# Design review: a nanobody against a Streptomyces ferredoxin

The starting design was a 115-residue nanobody directed at a ferredoxin from Streptomyces. All structures and binding effects described here came from computer prediction, not from experiment.

Target sequence: MTNGTVAAPTPAAPAALPGLTAAVREVLRLPTRDTVTDSQARGADCVWCGRGALNAETAVDLGEQHDETGTGWFPRACLKCAADRAHKGLFAHTPACEQCVDEAVLCPVGRALYRLVREGRRA

Starting nanobody, numbered sequentially along the chain: QVQLQESGGGLVQAGGSLRLSCAVSGITSIPDLVYWYRQAPGKQRELVAIISSNGYINYADSAKGRFTISRDNTKNTVYLQMDNLKPEDTAVYYCNAIADFKSYWGQGTQVTVSS

Predicted structure:
Amino acid sequence: MTNGTVAAPTPAAPAALPGLTAAVREVLRLPTRDTVTDSQARGADCVWCGRGALNAETAVDLGEQHDETGTGWFPRACLKCAADRAHKGLFAHTPACEQCVDEAVLCPVGRALYRLVREGRRA
Amino acid sequence: QVQLQESGGGLVQAGGSLRLSCAVSGITSIPDLVYWYRQAPGKQRELVAIISSNGYINYADSAKGRFTISRDNTKNTVYLQMDNLKPEDTAVYYCNAIADFKSYWGQGTQVTVSS
């Protein structure tokens, strides 16, 4: 009954966007492992909306995560969901960041969120 | 070459309304992001609202329910409709546009709300 081991990540999507660090992922606010399906956990379906058939050009690799037992899982997202989360992240992050008030592209977190917003515009 | 021009500020009595405009020139499309900020004398600059090219909008708590951000793609102009104005809304309002990884600022427009 506890056969929830997550399979290895799907084959390579385009290289992760520059600046997807732990700080950026925290701002995006990923779901916990126990709230998603196995298909979402292995990166086959969007971690937020559940959309399947993610396109290699449009899927965002959110990086390996670990649940509370240390078991790895490999969330990905569609561009629309990643962009929606990045918009929220920019609004929350920008007031707290001196670089982002004057020049958002200089802050690594702001720059990464902005890239996600731009990519979502093309989705 | 990208230029922002704010307008629509002025003196208004409490309870009144103003519509600020941020006209963007020097690009062929609206910017990826436009922020409205304000700064009152002796206070830190405050983020008021954001609008993106794909329609995402968010407001600071101080603006929710009273202010509305919008855009007109044919004029490359972003608006801030401010209703039910209060004396504490008195500030210089700035627009900030992000296009192609660069940030551009307008000169600011003064809003003064009298009792």

The nanobody sat on a helical surface toward the target's C-terminus. Its CDR2 loop lay against target His87 and Phe91, while CDR1 and CDR3 gathered around target Tyr114 and Arg118. From the framework, Arg45 and Trp105 reached target Asp102. Every change below was made in the nanobody and compared with the best design so far.

## Trial 1: p.Tyr56Leu

Tyr56 in CDR2 rested against target His87. With leucine there, predicted affinity increased, and the change was kept. Leu56 contacted target Ala83, Asp84 and His87, and its backbone hydrogen-bonded to His87. The smaller side chain probably let the loop settle closer to the helix.

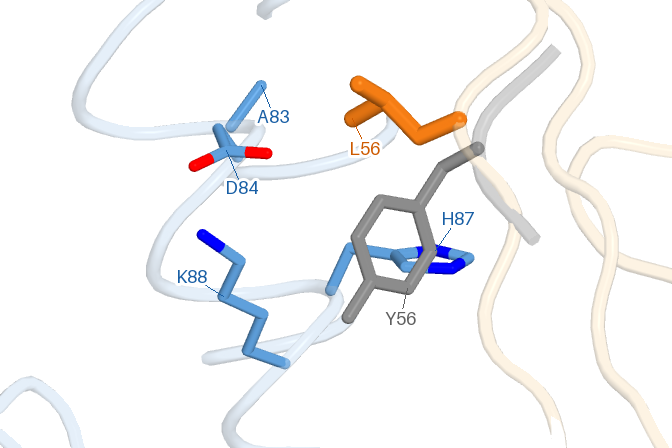
The p.Tyr56Leu site, with the old side chain in gray, the new one in orange, and target Ala83, Asp84, His87 and Lys88 in blue. The close-ups each come from a single predicted structure, whose polar contacts are dashed; the text follows the consensus of the predictions, so the two can differ.

## Trial 2: p.Asn58Val

Asn58 in CDR2 touched target His87 and Phe91, with a backbone hydrogen bond to His87. Valine was predicted to be strongly damaging and was dropped. It lay against target His87, Lys88 and Phe91, but the hydrogen bond disappeared. Nonpolar contact apparently could not replace that polar link.

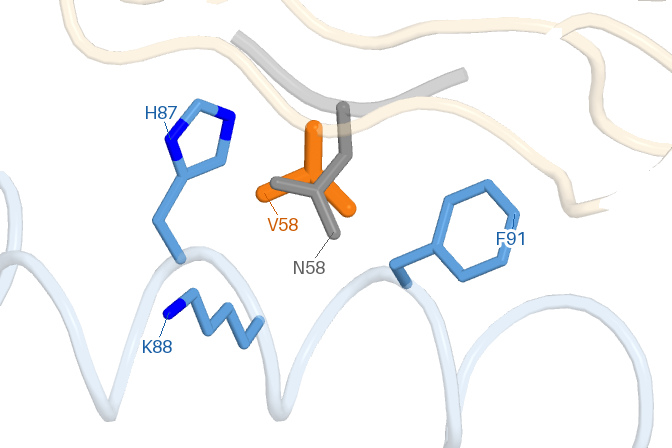
The p.Asn58Val change beside target His87, Lys88 and Phe91.

## Trial 3: p.Asn54His

Asn54 in CDR2 only grazed target Ala83, Val117, Gly120 and Arg121. The histidine variant outperformed it in silico and became the best design so far. His54 rested against target Val117, Gly120 and Arg121, suggesting that the ring filled space asparagine had left open.

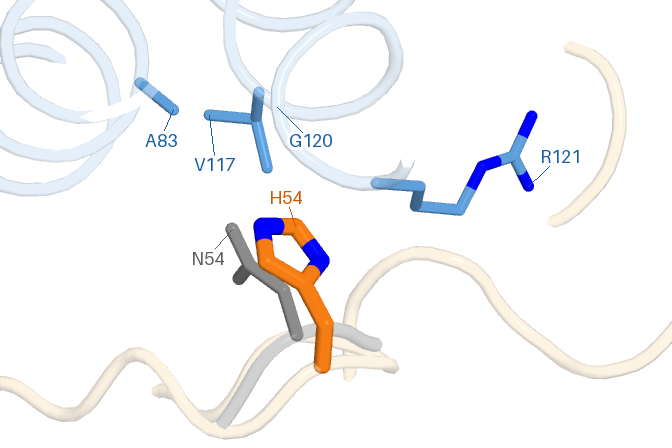
The p.Asn54His change with target Ala83, Val117, Gly120 and Arg121.

## Trial 4: p.Asn58Gly

Nanobody Asn58 now hydrogen-bonded to target His87 and also touched Lys88 and Phe91. Glycine was predicted to destabilize the complex severely, so asparagine stayed. Gly58 hardly reached target His87 or Phe91. As with valine, the hydrogen bond was lost, which points to that bond as a likely reason to keep asparagine.

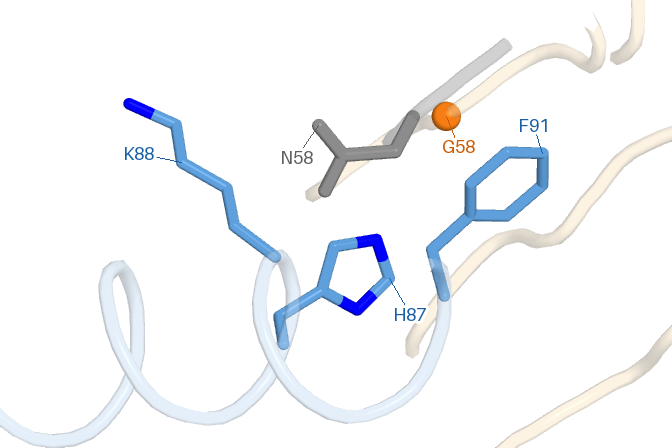
The p.Asn58Gly change near target His87, Lys88 and Phe91.

## Trial 5: p.Leu56Phe

Nanobody Leu56 contacted target Ala83, Asp84 and His87, with its backbone bonded to His87. Phenylalanine was expected to hurt binding badly and was discarded. Phe56 kept those interactions, though nanobody His54 lost touch with target Gly120. The contacts do little to explain so large a drop.

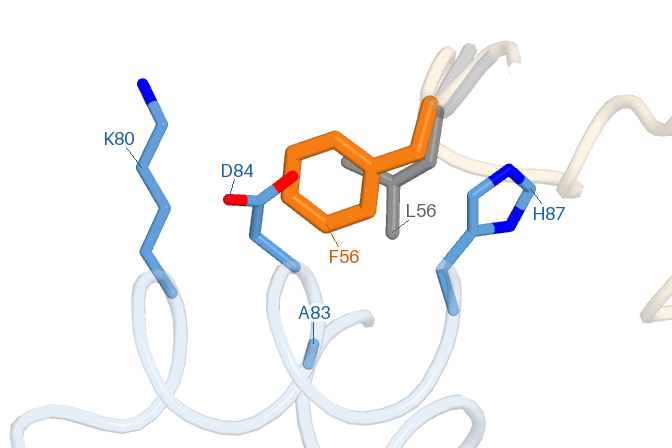
The p.Leu56Phe change with target Lys80, Ala83, Asp84 and His87.

## Trial 6: p.Asp32Tyr

Asp32 in CDR1 formed salt bridges with target Arg118 and Arg121 and a hydrogen bond with Tyr114. With tyrosine, predicted affinity decreased sharply, and the change was rejected. Tyr32 touched the same residues without those bonds, and nanobody Asp100 also lost its salt bridge to target Arg118. This basic patch probably needs a negative partner.

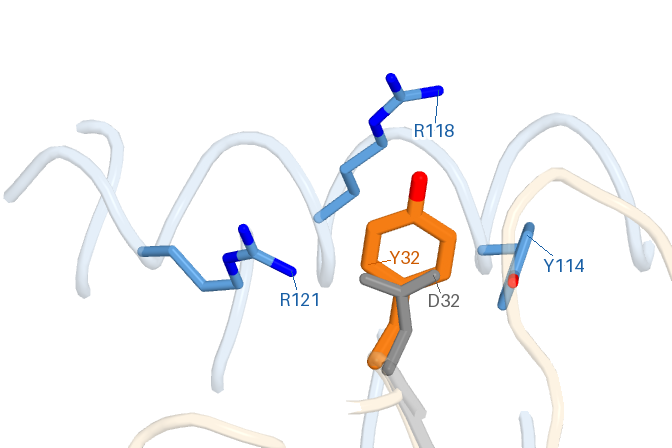
The p.Asp32Tyr change facing target Tyr114, Arg118 and Arg121.

## Trial 7: p.Ile51Ala

Ile51 in CDR2 made only marginal contact with target His87. Alanine was predicted to be tolerated but offered no clear gain, so isoleucine remained. Ala51 was equally peripheral, suggesting that this side chain contributed little directly to the interface.

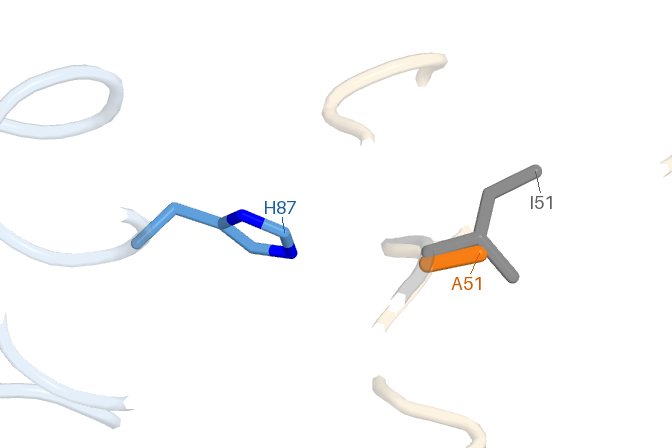
The p.Ile51Ala change near target His87.

## Trial 8: p.Leu33Val

Leu33 in CDR1 lay against target Leu90 and Tyr114. Valine was predicted to stabilize the complex and was carried forward.

Val33 kept only the Tyr114 contact, but its surroundings rearranged. Nanobody Tyr35 gained a hydrogen bond to target Tyr114, Ser52 gained one to target His87, and Tyr37 reached target Val101. Meanwhile, nanobody Asp32 let go of target Tyr114, and His54 left target Val117. The shorter side chain may have helped by letting its neighbours seat better.

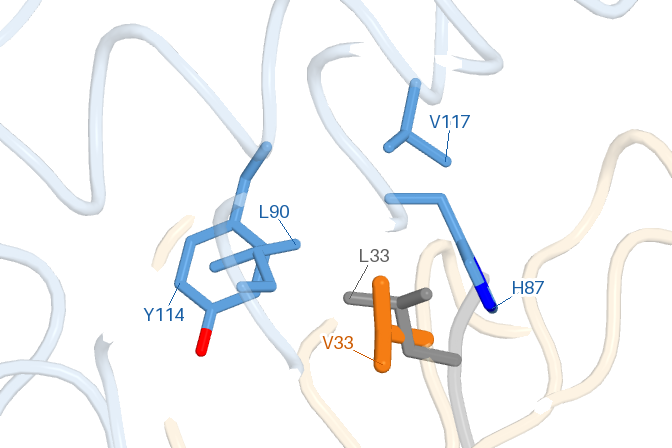
The p.Leu33Val change among target His87, Leu90, Tyr114 and Val117.

## Trial 9: p.Asn96Tyr

Asn96, at the base of CDR3, just brushed target Val101. The tyrosine variant underperformed in silico and was set aside. Tyr96 leaned on target Val101 and hydrogen-bonded to the backbone of Cys100 and Val101. However, nanobody Tyr37 lost target Val101, and Arg45 lost its salt bridge to target Asp102. The ring seems to have displaced useful framework contacts.

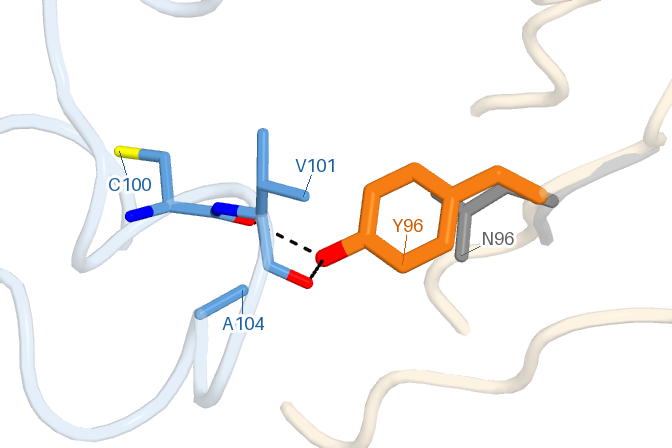
The p.Asn96Tyr change beside target Cys100, Val101 and Ala104.

## Trial 10: p.Ser103Tyr

Ser103 in CDR3 hydrogen-bonded to the backbone of target Val101 and touched Asp102. Tyrosine was predicted to be highly damaging, so serine stayed.

Tyr103 reached target Thr94, Cys100, Ala104, Val105 and Leu106, and formed a backbone-to-backbone bond with Ala104. Serine's bond was gone, as were the links from nanobody Tyr35, Tyr37 and Arg45 to target Tyr114 (the hydrogen bond), Val101 and Asp102, respectively. Accommodating the ring probably distorted the wider fit.

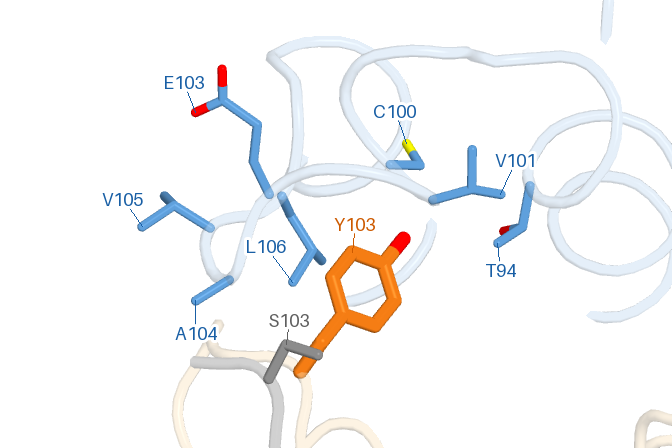
The p.Ser103Tyr change with target Thr94, Cys100, Val101 and Glu103 through Leu106.

## Trial 11: p.Ser52Asn

Ser52 in CDR2 touched target His87 and hydrogen-bonded to it. Asparagine was expected to hurt binding and was not adopted. Asn52 preserved the bond and reached target Val117, but nanobody His54 lost a hydrogen bond to target Asp84, and Leu56 lost target Lys88. The larger side chain may have nudged the loop out of place.

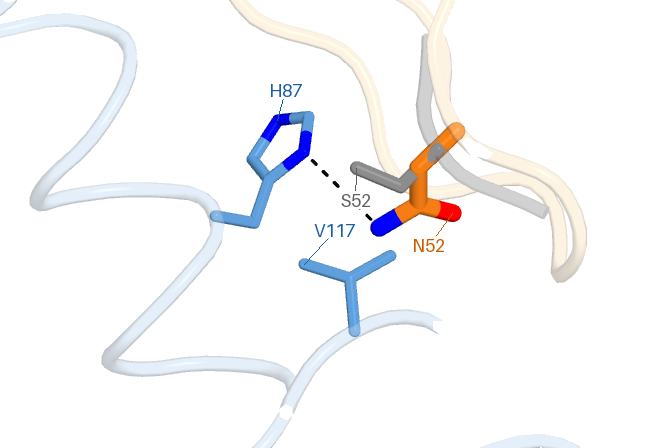
The p.Ser52Asn change with target His87 and Val117.

## Trial 12: p.Asn96Ser

Nanobody Asn96 still sat at the edge of target Val101. Serine left predicted affinity essentially unchanged, and asparagine was retained. Ser96 also made little contact. Together with the tyrosine result, this suggests that the position accepts small polar residues more readily than bulk.

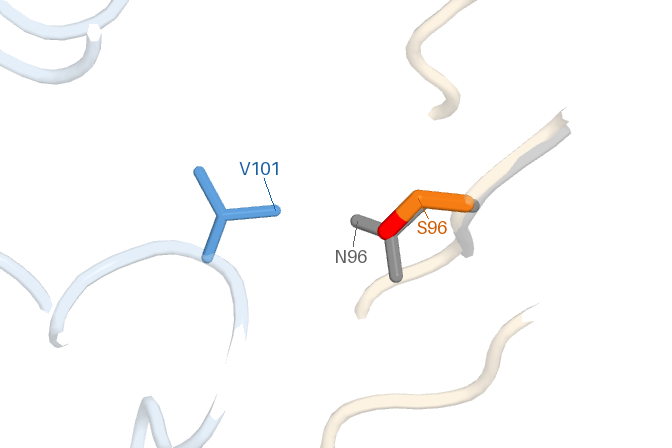
The p.Asn96Ser change near target Val101.

## Trial 13: p.Ile98Leu

Ile98 in CDR3 contacted target Ala104 and Tyr114. Leucine was predicted to destabilize the complex and was dropped. It touched the same residues, but nanobody Phe101 lost its backbone bond with target Val105, and Tyr35 switched its hydrogen bond from target Tyr114 to Thr94. Isoleucine's branching close to the backbone may help position these neighbours.

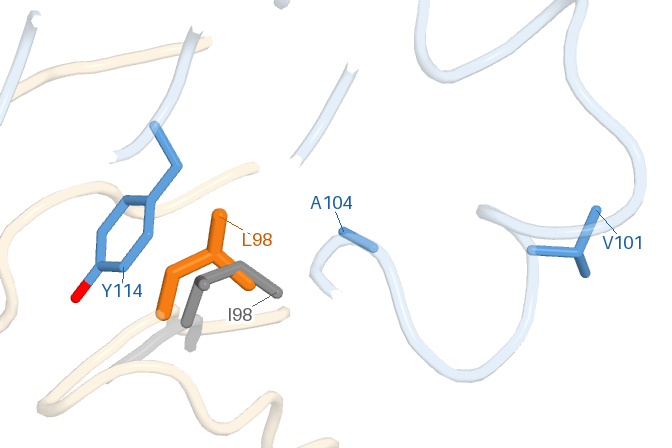
The p.Ile98Leu change with target Val101, Ala104 and Tyr114.

## Trial 14: p.Leu56Phe

This change was repeated on the design carrying Val33, where nanobody Leu56 lay against target Asp84, His87 and Lys88. Phenylalanine underperformed in silico, less severely than before, and leucine stayed. The contacts were unchanged and gave no explanation. Still, both tyrosine and phenylalanine had now trailed leucine, suggesting that an aromatic ring suits this spot less well.

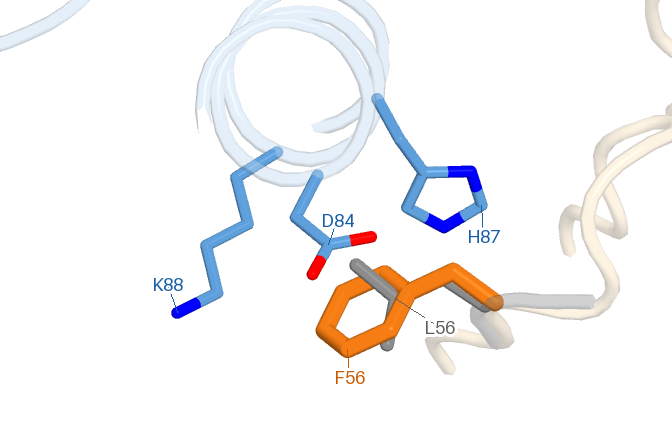
The p.Leu56Phe change against target Asp84, His87 and Lys88.

## Trial 15: p.Tyr35Asp

Tyr35 in CDR1 touched target Thr94 and Tyr114 and hydrogen-bonded to the latter. With aspartate, predicted affinity fell steeply, and the change was rejected. Asp35 had no lasting contact with the target, and nanobody Ser52 separated from target His87. The side chain was probably too short to span the gap.

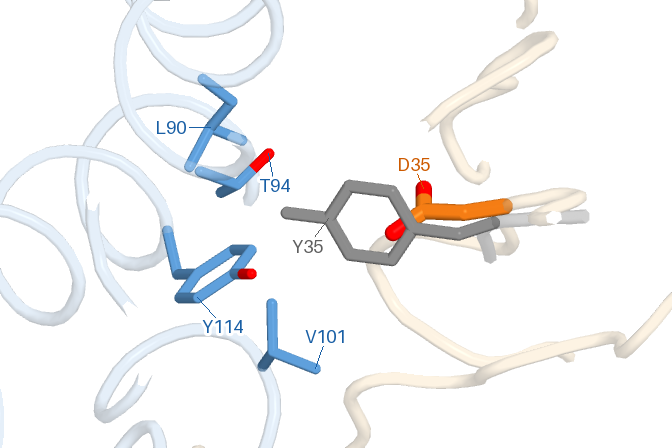
The p.Tyr35Asp change with target Leu90, Thr94, Val101 and Tyr114.

## Trial 16: p.Tyr35Val

Nanobody Tyr35, still bridging target Thr94 and Tyr114, was replaced with valine. This was expected to hurt binding greatly, so tyrosine remained. Val35 made no sustained target contact either. Since charged and nonpolar replacements both fared poorly, the likely cause was the loss of tyrosine's reach and hydroxyl group.

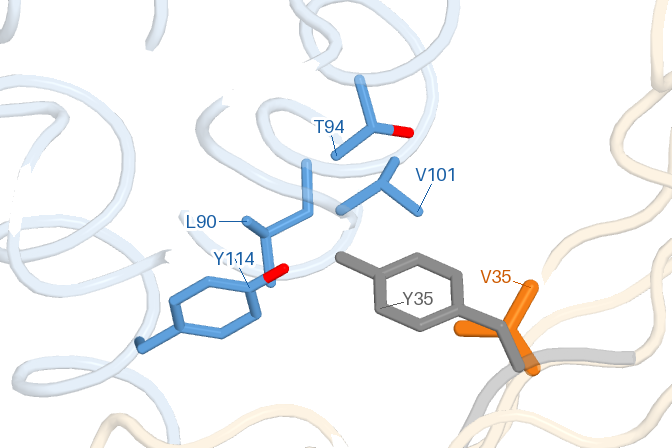
The p.Tyr35Val change with target Leu90, Thr94, Val101 and Tyr114.

## The final design

The best design overall carried p.Leu33Val + p.Asn54His + p.Tyr56Leu. It far outperformed the starting design in silico, and its interface was predicted with confidence.

Final nanobody: QVQLQESGGGLVQAGGSLRLSCAVSGITSIPDVVYWYRQAPGKQRELVAIISSHGLINYADSAKGRFTISRDNTKNTVYLQMDNLKPEDTAVYYCNAIADFKSYWGQGTQVTVSS

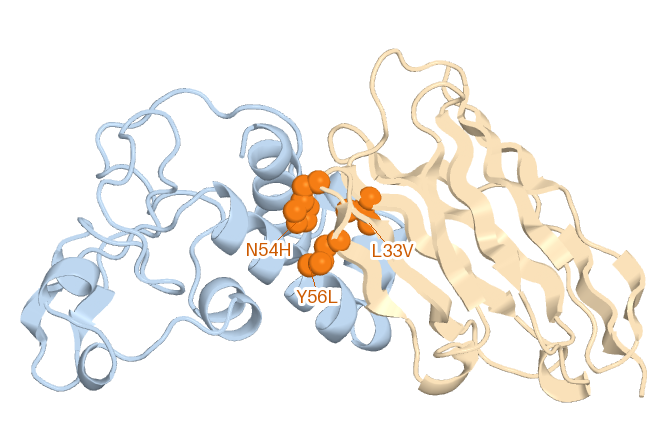
The final complex, with the target in pale blue, the nanobody in pale orange, and the side chains that differ from the start as orange spheres.

## What this target wants from a binder

Around target His87, the predictions favored hydrogen-bonding partners, with nanobody Ser52 and Asn58, beside a nonaromatic Leu56. They also favored histidine at nanobody position 54, which in the final model touched target Ala83 and Gly120 and bonded to Asp84.

Around target Tyr114, they favored a compact Val33, the branched Ile98 and the long, hydrogen-bonding Tyr35. Target Arg118 was best served by keeping the negative charge of nanobody Asp32. Near target Val101 and Asp102, small polar residues at nanobody positions 96 and 103 left room for framework Tyr37 and Arg45. Nanobody Leu47, Ile50, Asp100, Phe101 and Trp105 also carried the modelled interface but were never varied.

The predictions argued against aromatic residues at nanobody positions 32, 56, 96 and 103, and against shortening Tyr35 or giving up the hydrogen bond at Asn58. New contacts made by a larger side chain were a poor guide to predicted affinity when they cost its neighbours their own.